User: How does this starting nanobody sit on its target, an ABM domain-containing protein from an unclassified Synechococcus?

Target: MQASSLNEQQILVIASMKIKFAEQERSDFYRVTNTLIQKTIMIENPIQYTCCENINDPTDFTWNETWPSKSALDKHFSSDHVQEWLRWVQPSLIEPIKAIFVETTKTTAL

Starting nanobody: QVQLQQSGGGLVQAGGSLRLSCAASGRLSSIATVGWFRQAPGKEREFVGGILWYGSRATYADSVRGRFTISRDDAKATVYLQMNSLKPEDTAVYYCATSSTLTLELKESEADIWGQGTQVTVSS

This is the structural model for those sequences.
């Protein structure tokens, strides 16, 4: 969905996850998670879909996502590729993933 | 901060149905999961089922599988627990709870905000 639409409620997602790694598990995390990201971008076309590592804490990752509508986000969370990845990453989580969802009222394209 | 207002409940004959409501207000951005719990007299509070705030996925405890359904009305920010084929052992105070965790099988310790509770009594 184009961010310049006047009638869309875009949904911003900020999710916090903390991962405990062995050395080999970190490279697997990068590879498997990048596969999820590429598949999500290709199939679902989110406005933004990134996973960022905290330079001050290498166990700390933040997801930054922007979806064109609640319906798009609902489909994403219901999808097999997301649920499969969540199941896969779950044993490596130090704590449950926390998420904040922000429903916007206006979005302006630059 | 989130506030949860429960409604529904009451007395029903075995085999009957009830629908419980859990209306959320306030700071809804912190809700990732809504769970239903129940506490029968003399028992510990137990998980009944949970639903993601976004998406359609729900899960249920084995004891209610096939009889209870959780649904959502997004416009009213309300989650429902539809209870069918009720049994006397379903008698309990029912609670809804929200969590900022993406966990369908919500643990009591992961719940952030609790509703006030609604009595359900199933007569034999």

Reply: All structures and binding effects described here come from prediction, with no laboratory measurement behind them. Numbering runs sequentially along each chain, without an antibody scheme.

The binder grips the edge of a target strand through backbone hydrogen bonds: S29 in CDR1 pairs with target F101, while S100 and L102 in CDR3 pair with target A99 and I97. In CDR2, Y54 lies against target I11, K70, L73, F77 and F101 and hydrogen-bonds to E103. Binder G55 and S56 bond to the target's helical D74 and S78, and binder R57 forms a salt bridge with target D80.

User: What does the first step, S29D in CDR1, do?

Reply: It scores below the starting design, which remains the current lead. Serine bonds through its backbone to target F101, while the aspartate variant has no reliable placement. A charge may be awkward so close to the paired backbones.

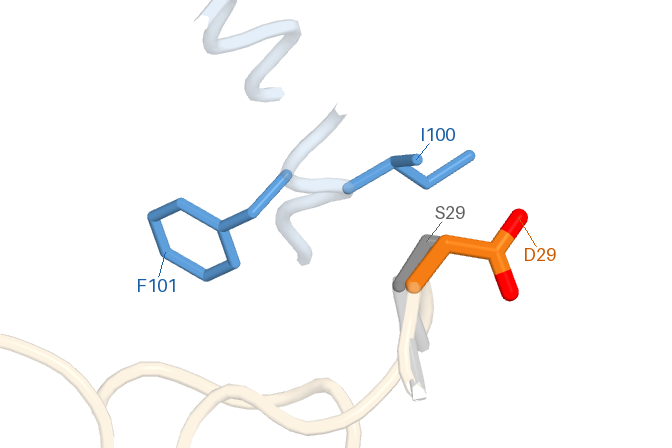
S29D beside target I100 and F101, with the old side chain gray, the new one orange and target residues blue. Only one of the repeated predictions is pictured each time, with dashes for its possible hydrogen bonds; the discussion ignores those that don't recur across predictions.

User: And G55D in CDR2?

Reply: The calculation strongly disfavors it. Glycine's backbone bonds to target D74, and with aspartate the model cannot settle on a pose. Crowding against the helix is a plausible cause, perhaps worsened by neighboring negative charges.

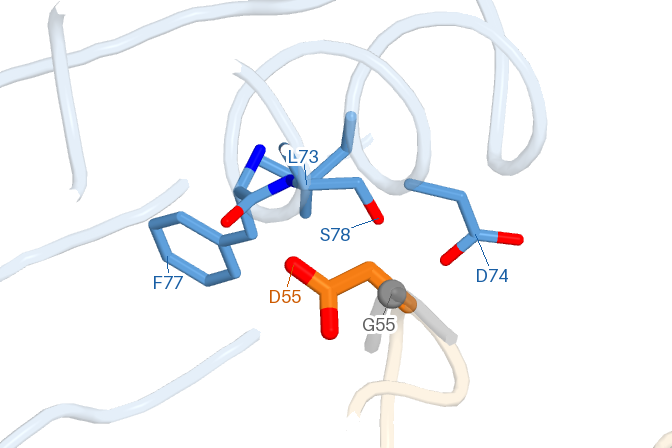
G55D laid onto the earlier design's pose, with target L73, D74, F77 and S78.

User: What about S30A in CDR1?

Reply: It scores about level, so serine stays. Binder S30 only grazes target A99, and alanine makes no consistent contact, suggesting that the hydroxyl contributes little.

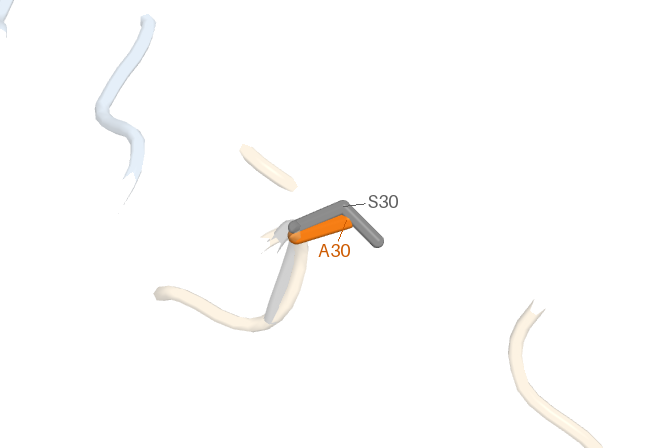
S30A, with no target residue near enough to be drawn.

User: How does S56R/T101W fare, changing CDR2 and CDR3 together?

Reply: The pair scores below the current lead and is dropped. Binder S56 hydrogen-bonds to target S78, and T101 rests against target P96. Both replacements add bulk, but they arrive together and yield no dependable pose, so neither can be blamed individually.

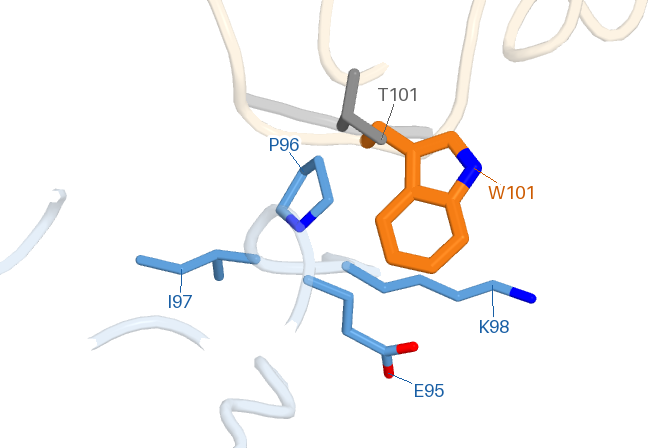
T101W near target E95, P96, I97 and K98.

User: What happens with S29G?

Reply: The calculation favors it, and it becomes the current lead. Glycine keeps serine's backbone hydrogen bond to target F101, so the contacts don't explain the gain. Losing the side chain may let CDR1 meet the strand more comfortably.

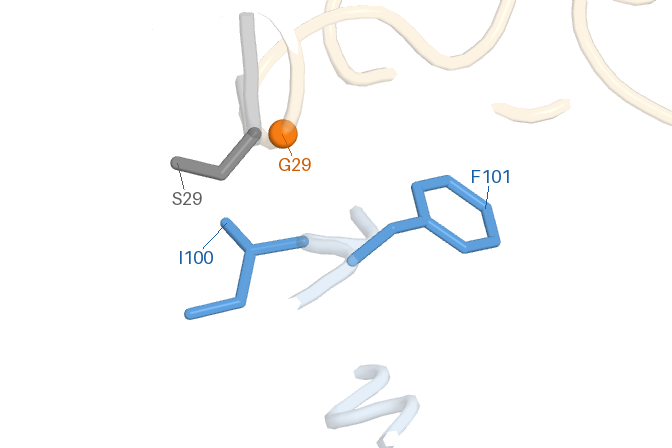
S29G next to target I100 and F101.

User: And A32W, also in CDR1?

Reply: That scores far below the current lead. Alanine just brushes target F101, and the tryptophan variant cannot be placed with confidence. The space there is probably too small for a large ring system.

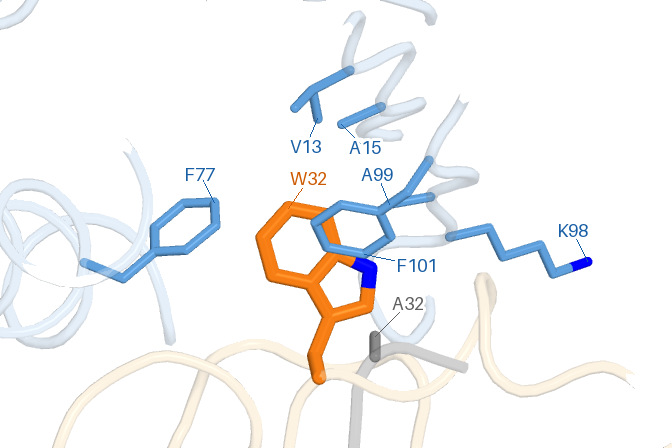
A32W among target V13, A15, F77, K98, A99 and F101.

User: What does G29L do?

Reply: It is heavily disfavored, and G29 stays. Glycine pairs with the backbone of target F101, whereas leucine leaves the pose uncertain. With glycine above serine, and both aspartate and leucine below, this position appears to need minimal bulk.

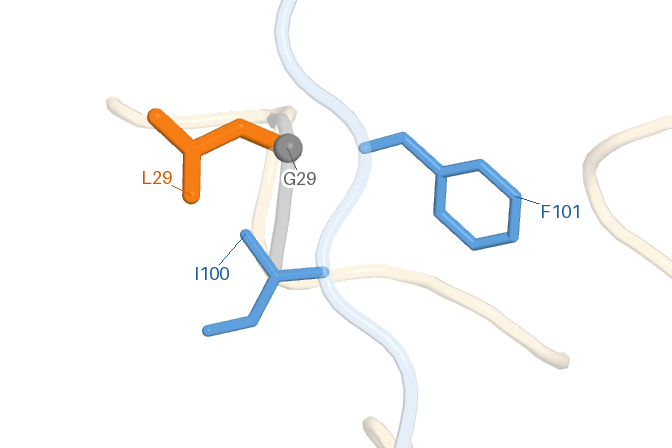
G29L alongside target I100 and F101.

User: How about L102D in CDR3?

Reply: This variant falls far below the current lead. Leucine nestles against target F77, I97 and A99, with its backbone bonded to I97. Aspartate gives no trustworthy pose, likely because it removes hydrophobic packing and puts a charge on a nonpolar patch.

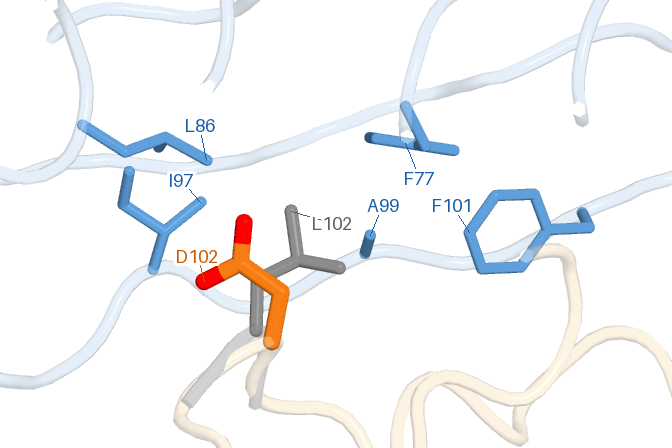
L102D superimposed on the earlier design's pose, with target F77, L86, I97, A99 and F101.

User: And G55H?

Reply: The calculation disfavors it by a wide margin. In place of glycine's backbone bond to target D74, there is no dependable arrangement to inspect. Since histidine and aspartate both score poorly, limited room or a backbone shape suited to glycine seems likelier than charge alone.

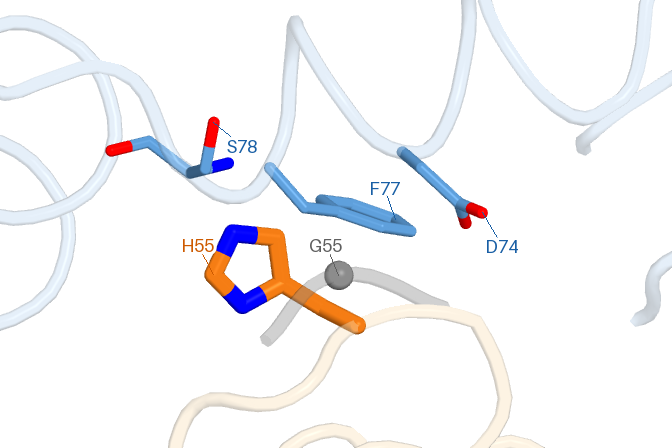
G55H near target D74, F77 and S78.

User: What comes of Y54I in CDR2?

Reply: It scores far lower, so tyrosine remains. In the current lead, the ring lies against target K70, L73, F77 and F101, while the isoleucine variant has no well-defined pose. Isoleucine is hydrophobic too, but its short, branched shape probably cannot span helix and strand as the ring does.

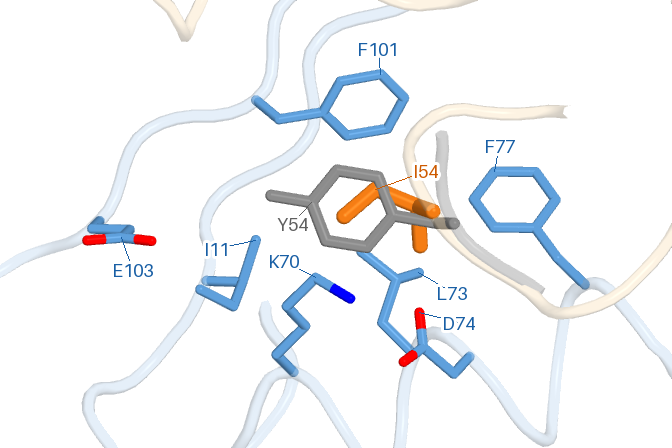
Y54I surrounded by target I11, K70, L73, D74, F77, F101 and E103.

User: What about S56G?

Reply: It scores above the current lead and is carried forward with G29. Serine's hydrogen bonding to target S78 disappears, and glycine makes no lasting contact. Binder Y54 also loses touch with target K70, but like-charge approaches vanish too, between binder R57 and target R87 and between binder R72 and target K70. A more flexible CDR2 may settle with less repulsion.

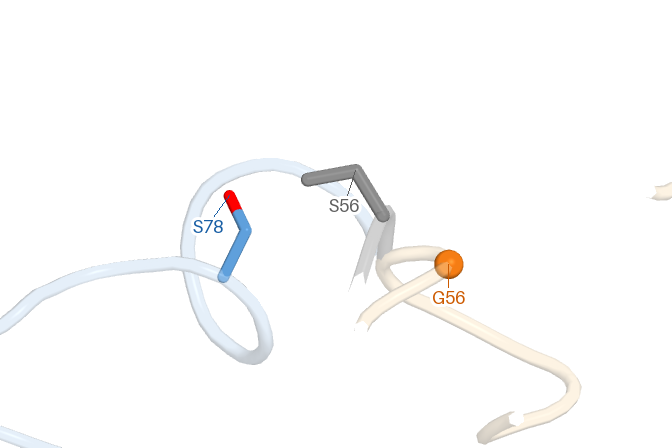
S56G beside target S78.

User: How does S100K in CDR3 do?

Reply: It is disfavored by the calculation and set aside. Lysine keeps serine's backbone bond to target A99 and adds contact with target K98, while binder Y54 loses its hydrogen bond to target E103. Bringing positive side chains together may cost more than the extra contact gains.

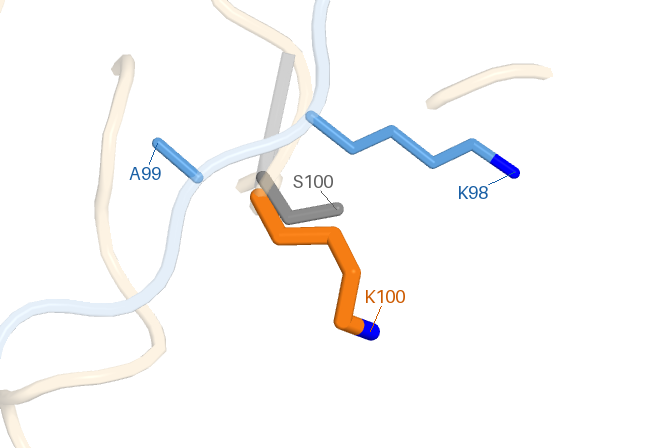
S100K with target K98 and A99.

User: And T103A, further along CDR3?

Reply: The result is essentially unchanged, and threonine is retained. It sits against target P96, which alanine only skims, so that packing seems to matter little.

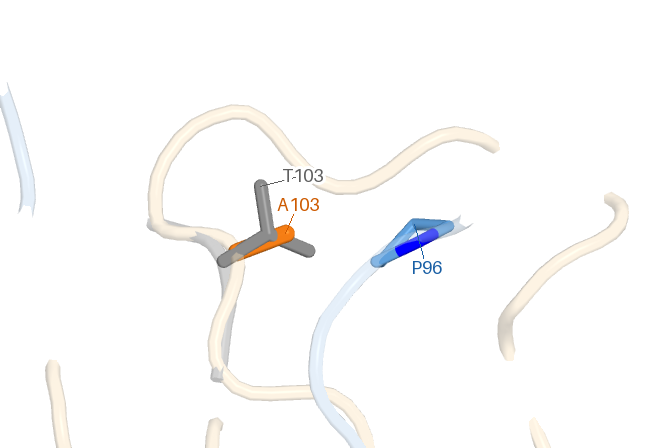
T103A next to target P96.

User: What does S100G/T101R do?

Reply: The calculation favors the pair, which joins the current lead. Binder G100 preserves the backbone bond to target A99. Where threonine touched only target P96, R101 lies along E95, P96 and K98, forms a salt bridge with E95 and hydrogen-bonds to the backbone of P96.

That reach and complementary charge could help, but this step cannot divide the credit between the replacements. Binder Y54's bond to target E103 is lost here too, so that loss alone is unlikely to explain the S100K result.

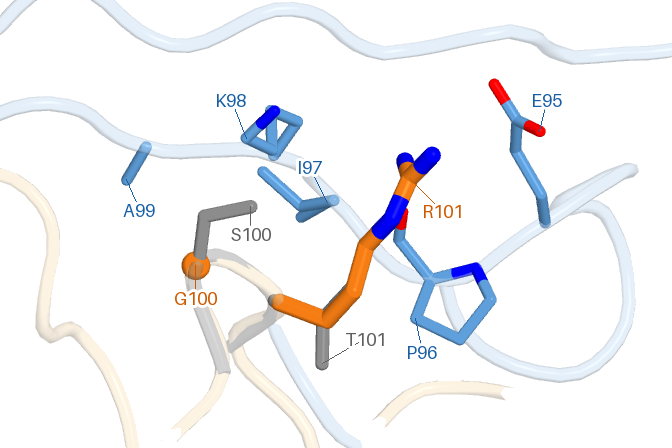
S100G/T101R along target E95, P96, I97, K98 and A99.

User: What about R57S in CDR2?

Reply: It scores on a par with the current lead, which keeps arginine. The salt bridge to target D80 and the packing against Q83 give way to glancing contacts with target F77 and Q83. The bridge may be worth little because water competes for exposed charges.

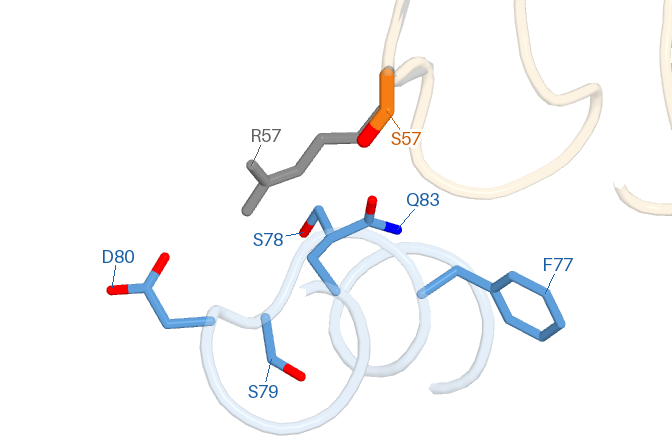
R57S near target F77, S78, S79, D80 and Q83.

User: And R101Y/E110A, both in CDR3?

Reply: The calculation finds little difference, so the pair is not adopted. Like arginine, tyrosine covers target E95, P96 and K98, but it offers E95 a hydrogen bond instead of a salt bridge and lacks the bond to the P96 backbone. Alanine gives up binder E110's contact with target P96, while binder R57 gains contact with target S78. A positive charge at binder position 101 seems dispensable, though the replacements could offset each other.

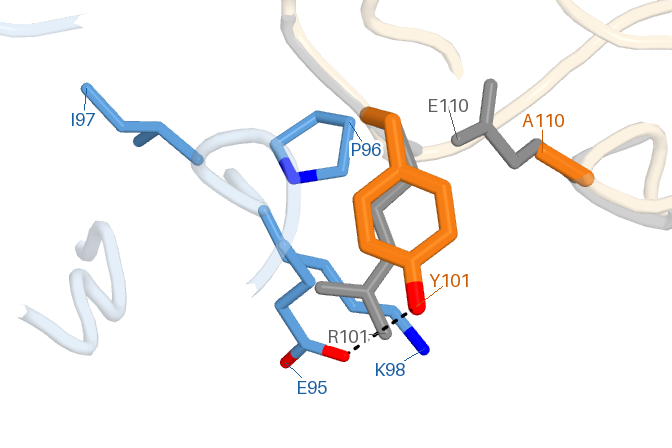
R101Y/E110A with target E95, P96, I97 and K98.

User: Which design comes out best overall?

Reply: The one carrying S29G/S56G/S100G/T101R. It scores far above the starting design, and its interface is predicted with confidence.

Final nanobody: QVQLQQSGGGLVQAGGSLRLSCAASGRLGSIATVGWFRQAPGKEREFVGGILWYGGRATYADSVRGRFTISRDDAKATVYLQMNSLKPEDTAVYYCATSGRLTLELKESEADIWGQGTQVTVSS

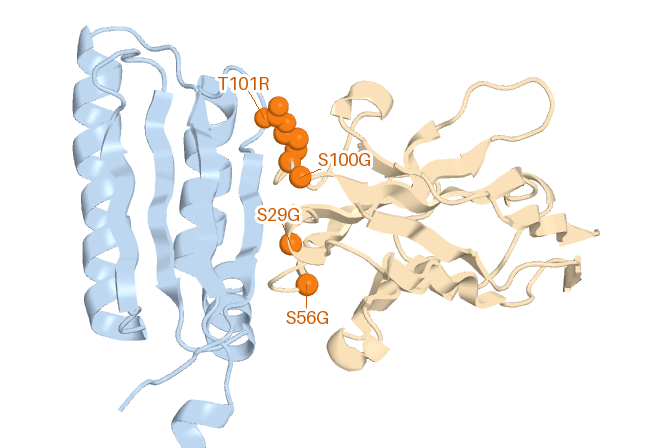
The whole final complex, with the target pale blue, the binder pale orange and side chains that differ from the start as orange spheres.

User: What does this target want from a binder?

Reply: The predictions favor backbone pairing along the target's edge, with binder positions 29, 100 and 102 meeting target F101, A99 and I97. Nonpolar packing supports it: the aromatic ring of binder Y54 covers target L73, F77 and F101, and the hydrophobic binder L102 covers target F77, I97 and A99.

Around those anchors, the calculation prefers small binder residues: glycine at 29, 55 and 56, and alanine over tryptophan at 32. Glycine at 100 is favored together with arginine at 101, where a side chain that spans target E95 to K98 and bonds to E95 appears suitable. The binder's side-chain contacts at 30, 57 and 103 look less important.

The predictions argue against added bulk at binder positions 29, 32 and 55, a lysine at 100 beside target K98, an acidic residue at 102, and trading the ring at 54 for a short, branched side chain.